Biochemist: The site on this predicted transcriptional regulator from Methanobacteriaceae mixes lysines and polar groups with a few hydrophobic side chains. How should a minibinder divide its surface between charge pairing and packing?

The target: MKSECACPIDKAVVLFNKKWTIQLIRDMFFGKKQFKEFQEDKPDLSNKVLSQRLKELENNGLVEKKVLNTTPISSEYHLTEYGKKLNRVIYELAVFILDESDFVEYKDEEVKNQIKNNFKQALNI

The starting binder: DDDEDLSDEEIELLEKIMRELYKKNKRIRKLFKKMGSKKILRLFAIMFRLYNDDDDDDDDDDDDDEFEALADFFEDFLYEFIAELAHQ

Backbone model:
């Protein structure tokens, strides 16, 4: 009987190690839903790369595309219930930088706490 | 003009995407019937150029699902285009 047990971190790397993937997940927690919204703060994010990342997130079950047959018609990208379970992963990435790094912009404790609270609210923690 | 620069392989790709998107949504079908195939192919050539125009990652791209990613970009663009026409 063959038994193979891959390290869970290796599975996570497959999901998250491409450029923009984690930032797109963060953006969806913060309420962005439409293709052009994801690009508003990312001038280096091309149409091709964004389309590829969104399709990958969809195929991995983390994101679903919804077509809203309203007036006007639009498509939206939403975290699935599985994708929403990444909220604590996003939070711990932010907290690691806020609490353990030397970045000057996060040295003020009041600023640090304000950022933590913003993430807690967006992530529903 | 942009449609004069397309290779036979590119035209074949765009026609495949046209057929797939025609099946997806009645508003896309209505748009295609209204514009006709020549104008739709020209619109698709423009969208194809927009898809390939910028490069923010030289070599990070994974080529898996490339056709479906391209088709989704075209679909999203067409919905924006249809929405813009509704405001005329």
């Amino acid at each position: 009987m063959k038994s193979e047990c891959a390290c869970p971190i290796d599975k996570a790397v497959v999901l998250f190690n491409k450029k923009w993937t984690i930032q797109l997940i963060r953006d969806m927690f913060f309420g962005k839903k439409q293709f052009k919204e994801f690009q508003e703060d990312k001038p280096d994010l091309s149409n091709k790369v964004l389309s590829q990342r969104l399709k990958e997130l969809e195929n991995n079950g983390l994101v679903e595309k919804k077509v809203l047959n309203t007036t006007p018609i639009s498509s939206e990208y939403h975290l699935t219930e599985y994708g929403k379970k990444l909220n604590r992963v996003i939070y711990e990435l932010a907290v690691f930088i806020l609490d353990e790094s030397d970045f000057v912009e996060y040295k003020d404790e009041e600023v640090k706490n304000q950022i933590k609270n913003n993430f807690k609210q967006a992530l529903n923690i | 003009d942009d449609d004069e620069d397309l290779s036979d392989e590119e035209i074949e790709l765009l026609e495949k995407i046209m057929r797939e998107l025609y099946k997806k949504n009645k508003r896309i079908r209505k748009l295609f019937k209204k514009m006709g195939s020549k104008k739709i192919l020209r619109l698709f050539a423009i969208m194809f150029r927009l898809y390939n125009d910028d490069d923010d990652d030289d070599d990070d791209d994974d080529d898996d699902d490339e056709f479906e990613a391209l088709a989704d970009f075209f679909e999203d663009f067409l919905y924006e285009f249809i929405a813009e026409l509704a405001h005329q």

Structural biologist: Variants let us compare, each against the best so far, the working design. All structures and binding outcomes here are computed, not measured.

Biochemist: Take binder changes D55E and A83P. D55 has no steady partner, while A83 packs against target P72.

Structural biologist: The pair is predicted to impair binding. E55 stays unengaged, P83 only grazes target T71, and binder R27 loses its hydrogen bond to the target. Proline may distort the fourth helix.

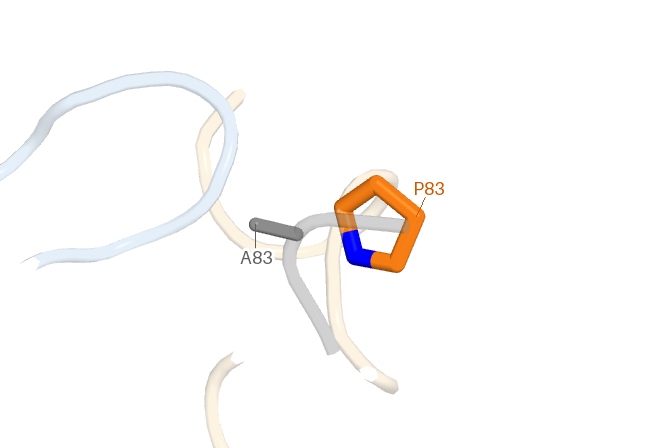
A83P, with the old binder laid onto the new pose; close-ups show old side chains gray, new ones orange and target residues, where near enough, blue. Only one of the repeated predictions is pictured each time, with dashes for its possible hydrogen bonds; a bond that most other predictions lack is treated as absent in the text.

Biochemist: What about A69S and E75L? A69 sits against target S51 and Q52; E75 forms a salt bridge with target K65.

Structural biologist: That variant scores far below the working design, with no reliable placement. Losing the charge pair or making a snug position polar could be responsible.

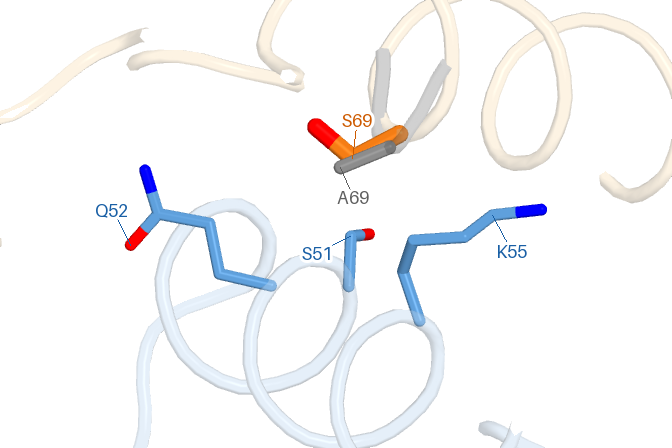
A69S beside target S51, Q52 and K55.

Biochemist: E66N and Y79N? In the fourth helix, E66 hydrogen-bonds to target Q52, and Y79 covers target V67, I73 and S75.

Structural biologist: Together they are computed to be strongly unfavorable, and the binding mode becomes uncertain. Asparagine is probably too small and polar for that hydrophobic patch.

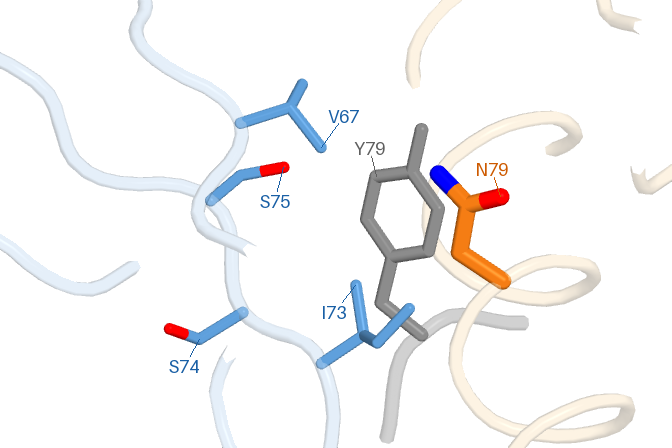
Y79N with target V67, I73, S74 and S75.

Biochemist: F73Y and I82V? F73 rests on target F35 and N47, I82 on target I73.

Structural biologist: Predicted binding weakens. Y73 keeps its packing and hydrogen-bonds to target N47, but V82 loses contact, perhaps being too short.

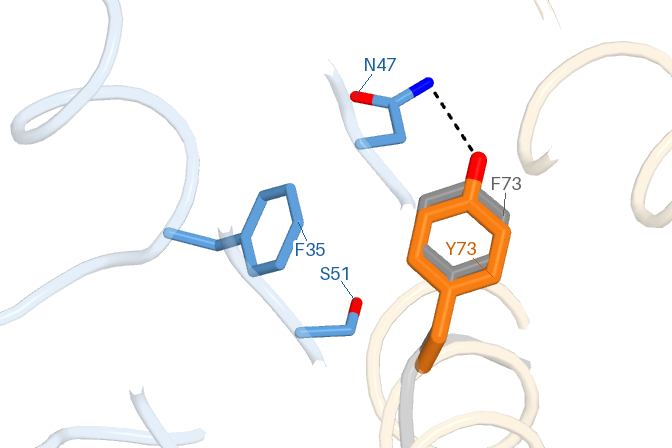
F73Y near target F35, N47 and S51.

Biochemist: D54Y and D76T? Loop residue D54 touches target S46. D76 pairs with target K65 and hydrogen-bonds to target S75 and Y77.

Structural biologist: This scores below the working design. Y54 hardly reaches its old partner, and T76 trades the polar network for packing on target F35, probably a poor exchange.

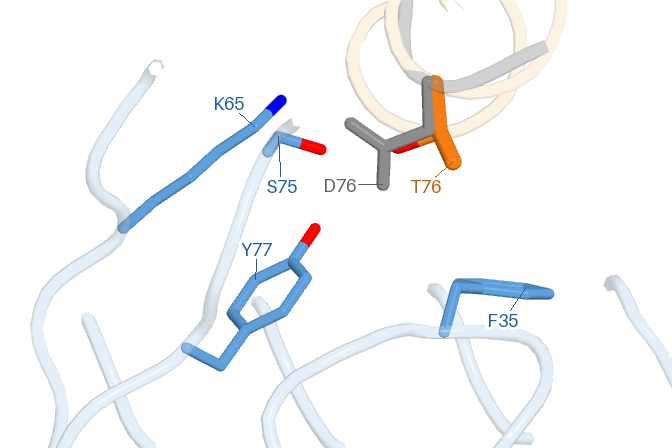
D76T among target F35, K65, S75 and Y77.

Biochemist: D62S changes a loop residue without steady contacts, and Y79I replaces the ring over target V67 and I73.

Structural biologist: The prediction is essentially unchanged, so the working design stays. S62 remains free; I79 covers the same patch plus target S74. Hydrophobic bulk apparently suffices without a ring.

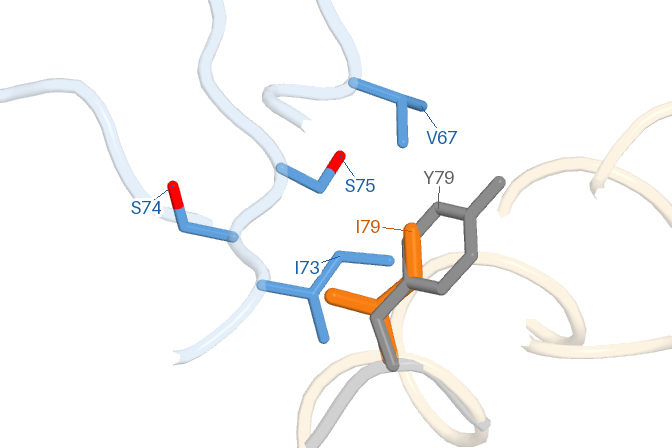
Y79I against target V67, I73, S74 and S75.

Biochemist: Y51I and D76Q? Y51, in the third helix, lies against target N47 and K48; D76 holds that network around target K65.

Structural biologist: They are predicted to impair binding severely, leaving no dependable pose. Glutamine lacks the charge and isoleucine the flat ring; either loss might matter.

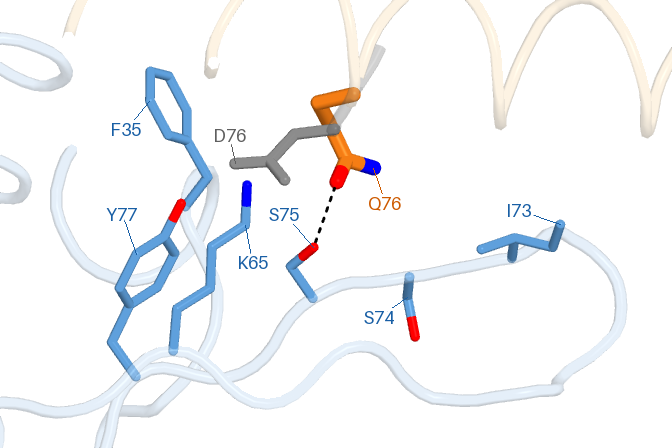
D76Q with target F35, K65, I73, S74, S75 and Y77.

Biochemist: Y51F removes the hydroxyl from that ring, and E66D shortens the acid bonded to target Q52.

Structural biologist: The combination is computed to be unfavorable. D66 keeps its hydrogen bond, while F51 retains target K48 but loses N47. The hydroxyl may help seat the ring, though E66D could contribute.

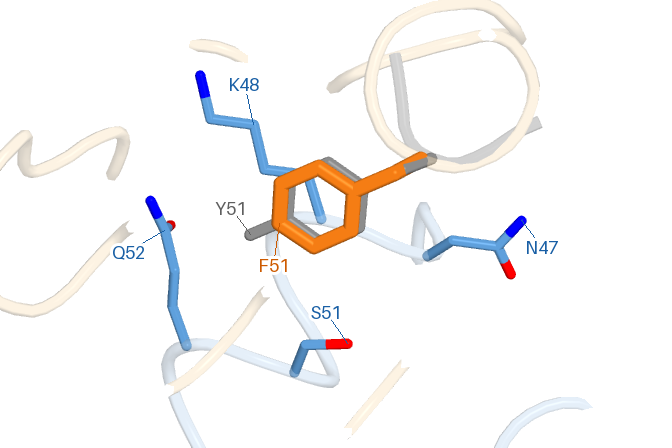
Y51F beside target N47, K48, S51 and Q52.

Biochemist: N25I and Y51T? Loop residue N25 hydrogen-bonds to target N69, and Y51 packs on target N47 and K48.

Structural biologist: The variant scores far below the working design and cannot be placed confidently. Isoleucine's side chain cannot hydrogen-bond, and threonine probably covers too little. Every replacement of Y51 has fared poorly, although never tested alone.

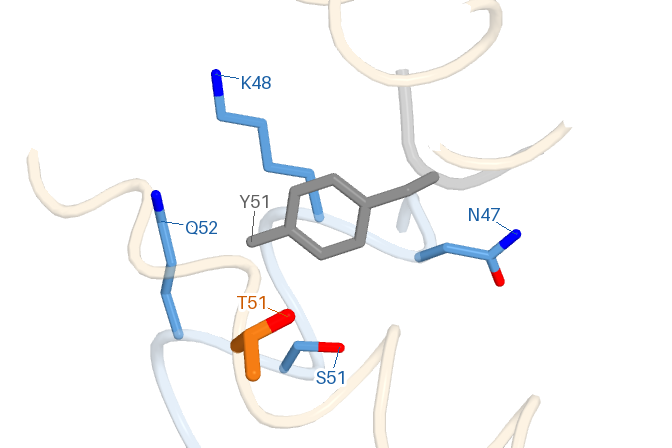
Y51T, laid onto the earlier design's pose, with target N47, K48, S51 and Q52.

Biochemist: D56E with E66N? D56, in the loop, hydrogen-bonds to target W20 and touches V49; E66 bonds to target Q52.

Structural biologist: These are computed to be about neutral and aren't kept. Binder E56 just brushes target D44, and N66 skims target Q52 and K55. Both hydrogen bonds seem dispensable, which points to Y79N in the earlier pairing with E66N.

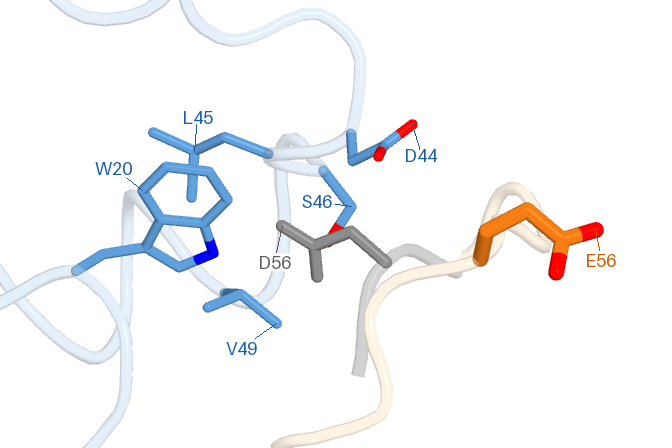
D56E near target W20, D44, L45, S46 and V49.

Biochemist: E66D and I82F, at the contacts with target Q52 and I73 respectively?

Structural biologist: They are predicted to impair binding. D66 still makes its bond, but F82 finds no steady partner. Isoleucine may fit better than smaller or larger groups, although E66D is common to this setback and an earlier one.

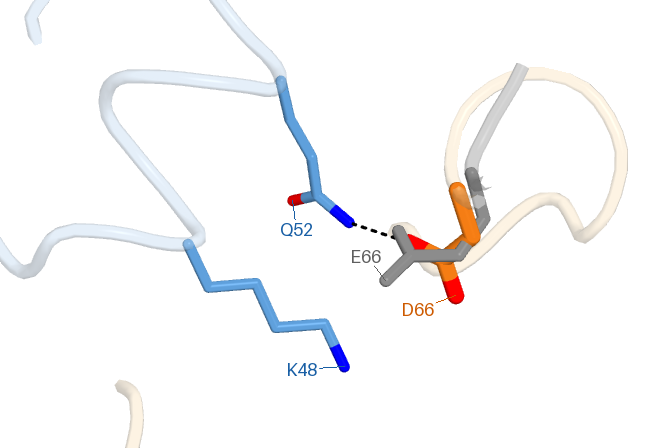
E66D beside target K48 and Q52.

Biochemist: D57E and Y79S? Loop residue D57 pairs with target K19; Y79 covers target V67 and I73.

Structural biologist: Computed binding falls sharply, and no trustworthy pose emerges. Serine, like asparagine, probably leaves bare the patch that isoleucine can cover, though D57E isn't excluded.

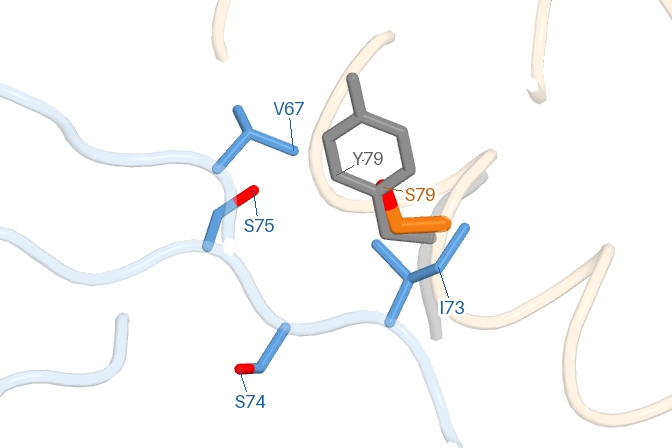
Y79S with target V67, I73, S74 and S75.

Biochemist: R27K and D61E? R27, in the second helix, hydrogen-bonds to the target's T70 backbone and packs on its I73. D61 touches target Q52 from the loop.

Structural biologist: The variant scores level with the working design, which stays. K27 preserves arginine's contacts, suggesting either long cation serves. E61 has no lasting partner.

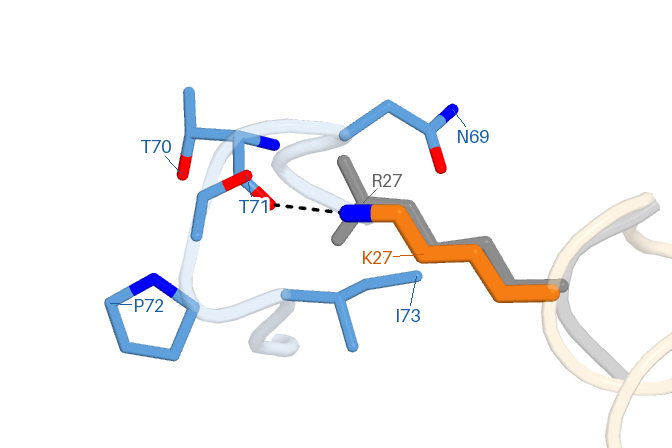
R27K along target N69, T70, T71, P72 and I73.

Biochemist: D65F and A86E, at opposite ends of the fourth helix? D65 hydrogen-bonds to target N59; A86 has no steady contact.

Structural biologist: This pair is predicted to improve binding and becomes the working design. F65 lies across target K55, E56 and N59, while E86 grazes target T71 and I73. The ring plausibly gains by covering the carbon stretches of charged side chains, but the changes aren't separated.

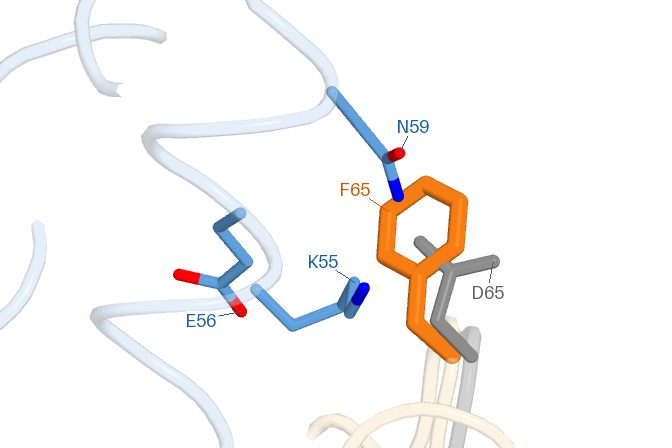
D65F against target K55, E56 and N59.

Biochemist: On that background, L50A and D59E? L50's backbone hydrogen-bonds to target N47; D59 only brushes target K19.

Structural biologist: Predicted binding hardly moves, and neither is carried forward. A50 keeps the bond, which needs no particular side chain, and E59 is unengaged.

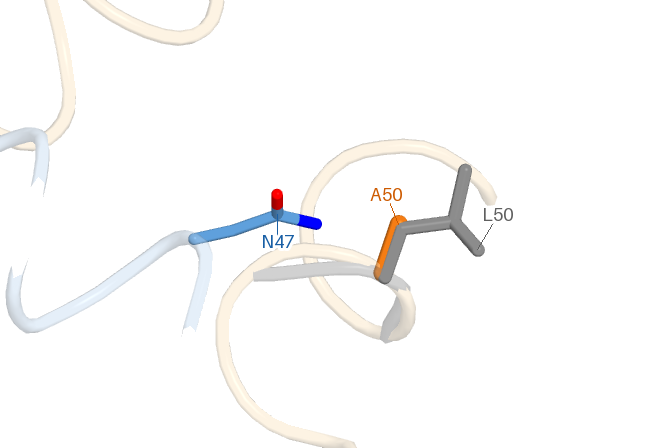
L50A beside target N47.

Biochemist: D61Y and F77M? Neither old residue has a steady target contact in the working design.

Structural biologist: The variant scores above the working design and replaces it. Y61 packs on target K18 and Q52 and hydrogen-bonds to target R53 and E56; M77 lightly touches target F35. Tyrosine's combination of ring and hydroxyl is the likelier contributor, though not isolated.

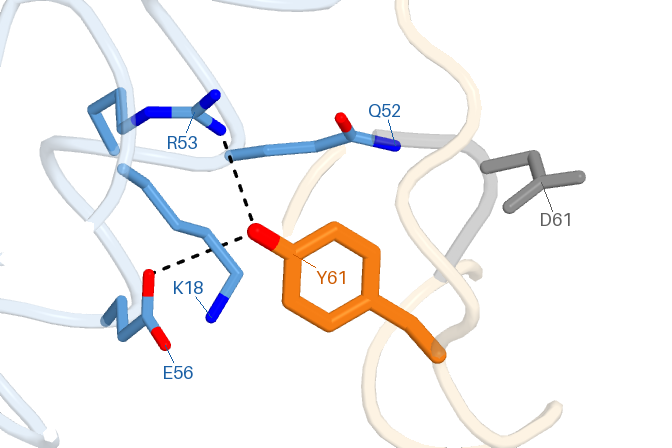
D61Y, with the old binder laid onto the new pose, among target K18, Q52, R53 and E56.

Biochemist: Which design is best overall?

Structural biologist: The one carrying D61Y, D65F, F77M and A86E. It scores far above the start, with a confidently predicted interface.

Its sequence: DDDEDLSDEEIELLEKIMRELYKKNKRIRKLFKKMGSKKILRLFAIMFRLYNDDDDDDDDYDDDFEFEALADFFEDMLYEFIAELEHQ

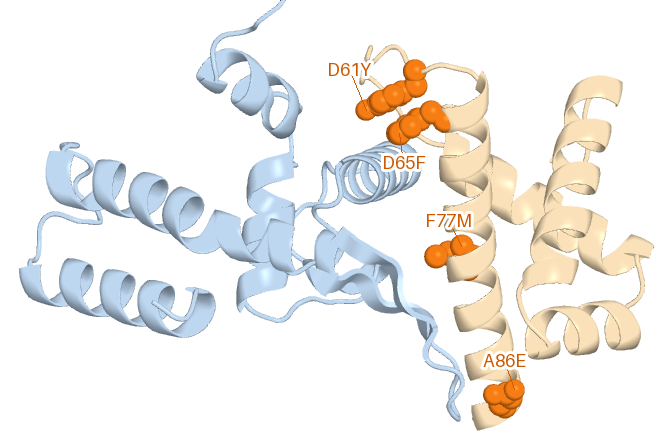
The final complex, target pale blue and binder pale orange, with side chains that differ from the start as orange spheres.

Biochemist: So what does this target want?

Structural biologist: The predictions favor aromatics at binder positions 61 and 65, against the target helix bearing Q52, K55 and E56, and tyrosine at 51 against target N47 and K48. Along the binder's fourth helix, they favor keeping small A69, aromatic F73, a bulky hydrophobe at 79 and isoleucine at 82, with acidic D72, E75 and D76 facing target K65. Binder N25 and a long cation at 27 hold the target's loop around T70.

They argue against small polar residues at 79, neutralizing 75 or 76, and proline at 83. Because the changes come in pairs, each individual preference remains an inference.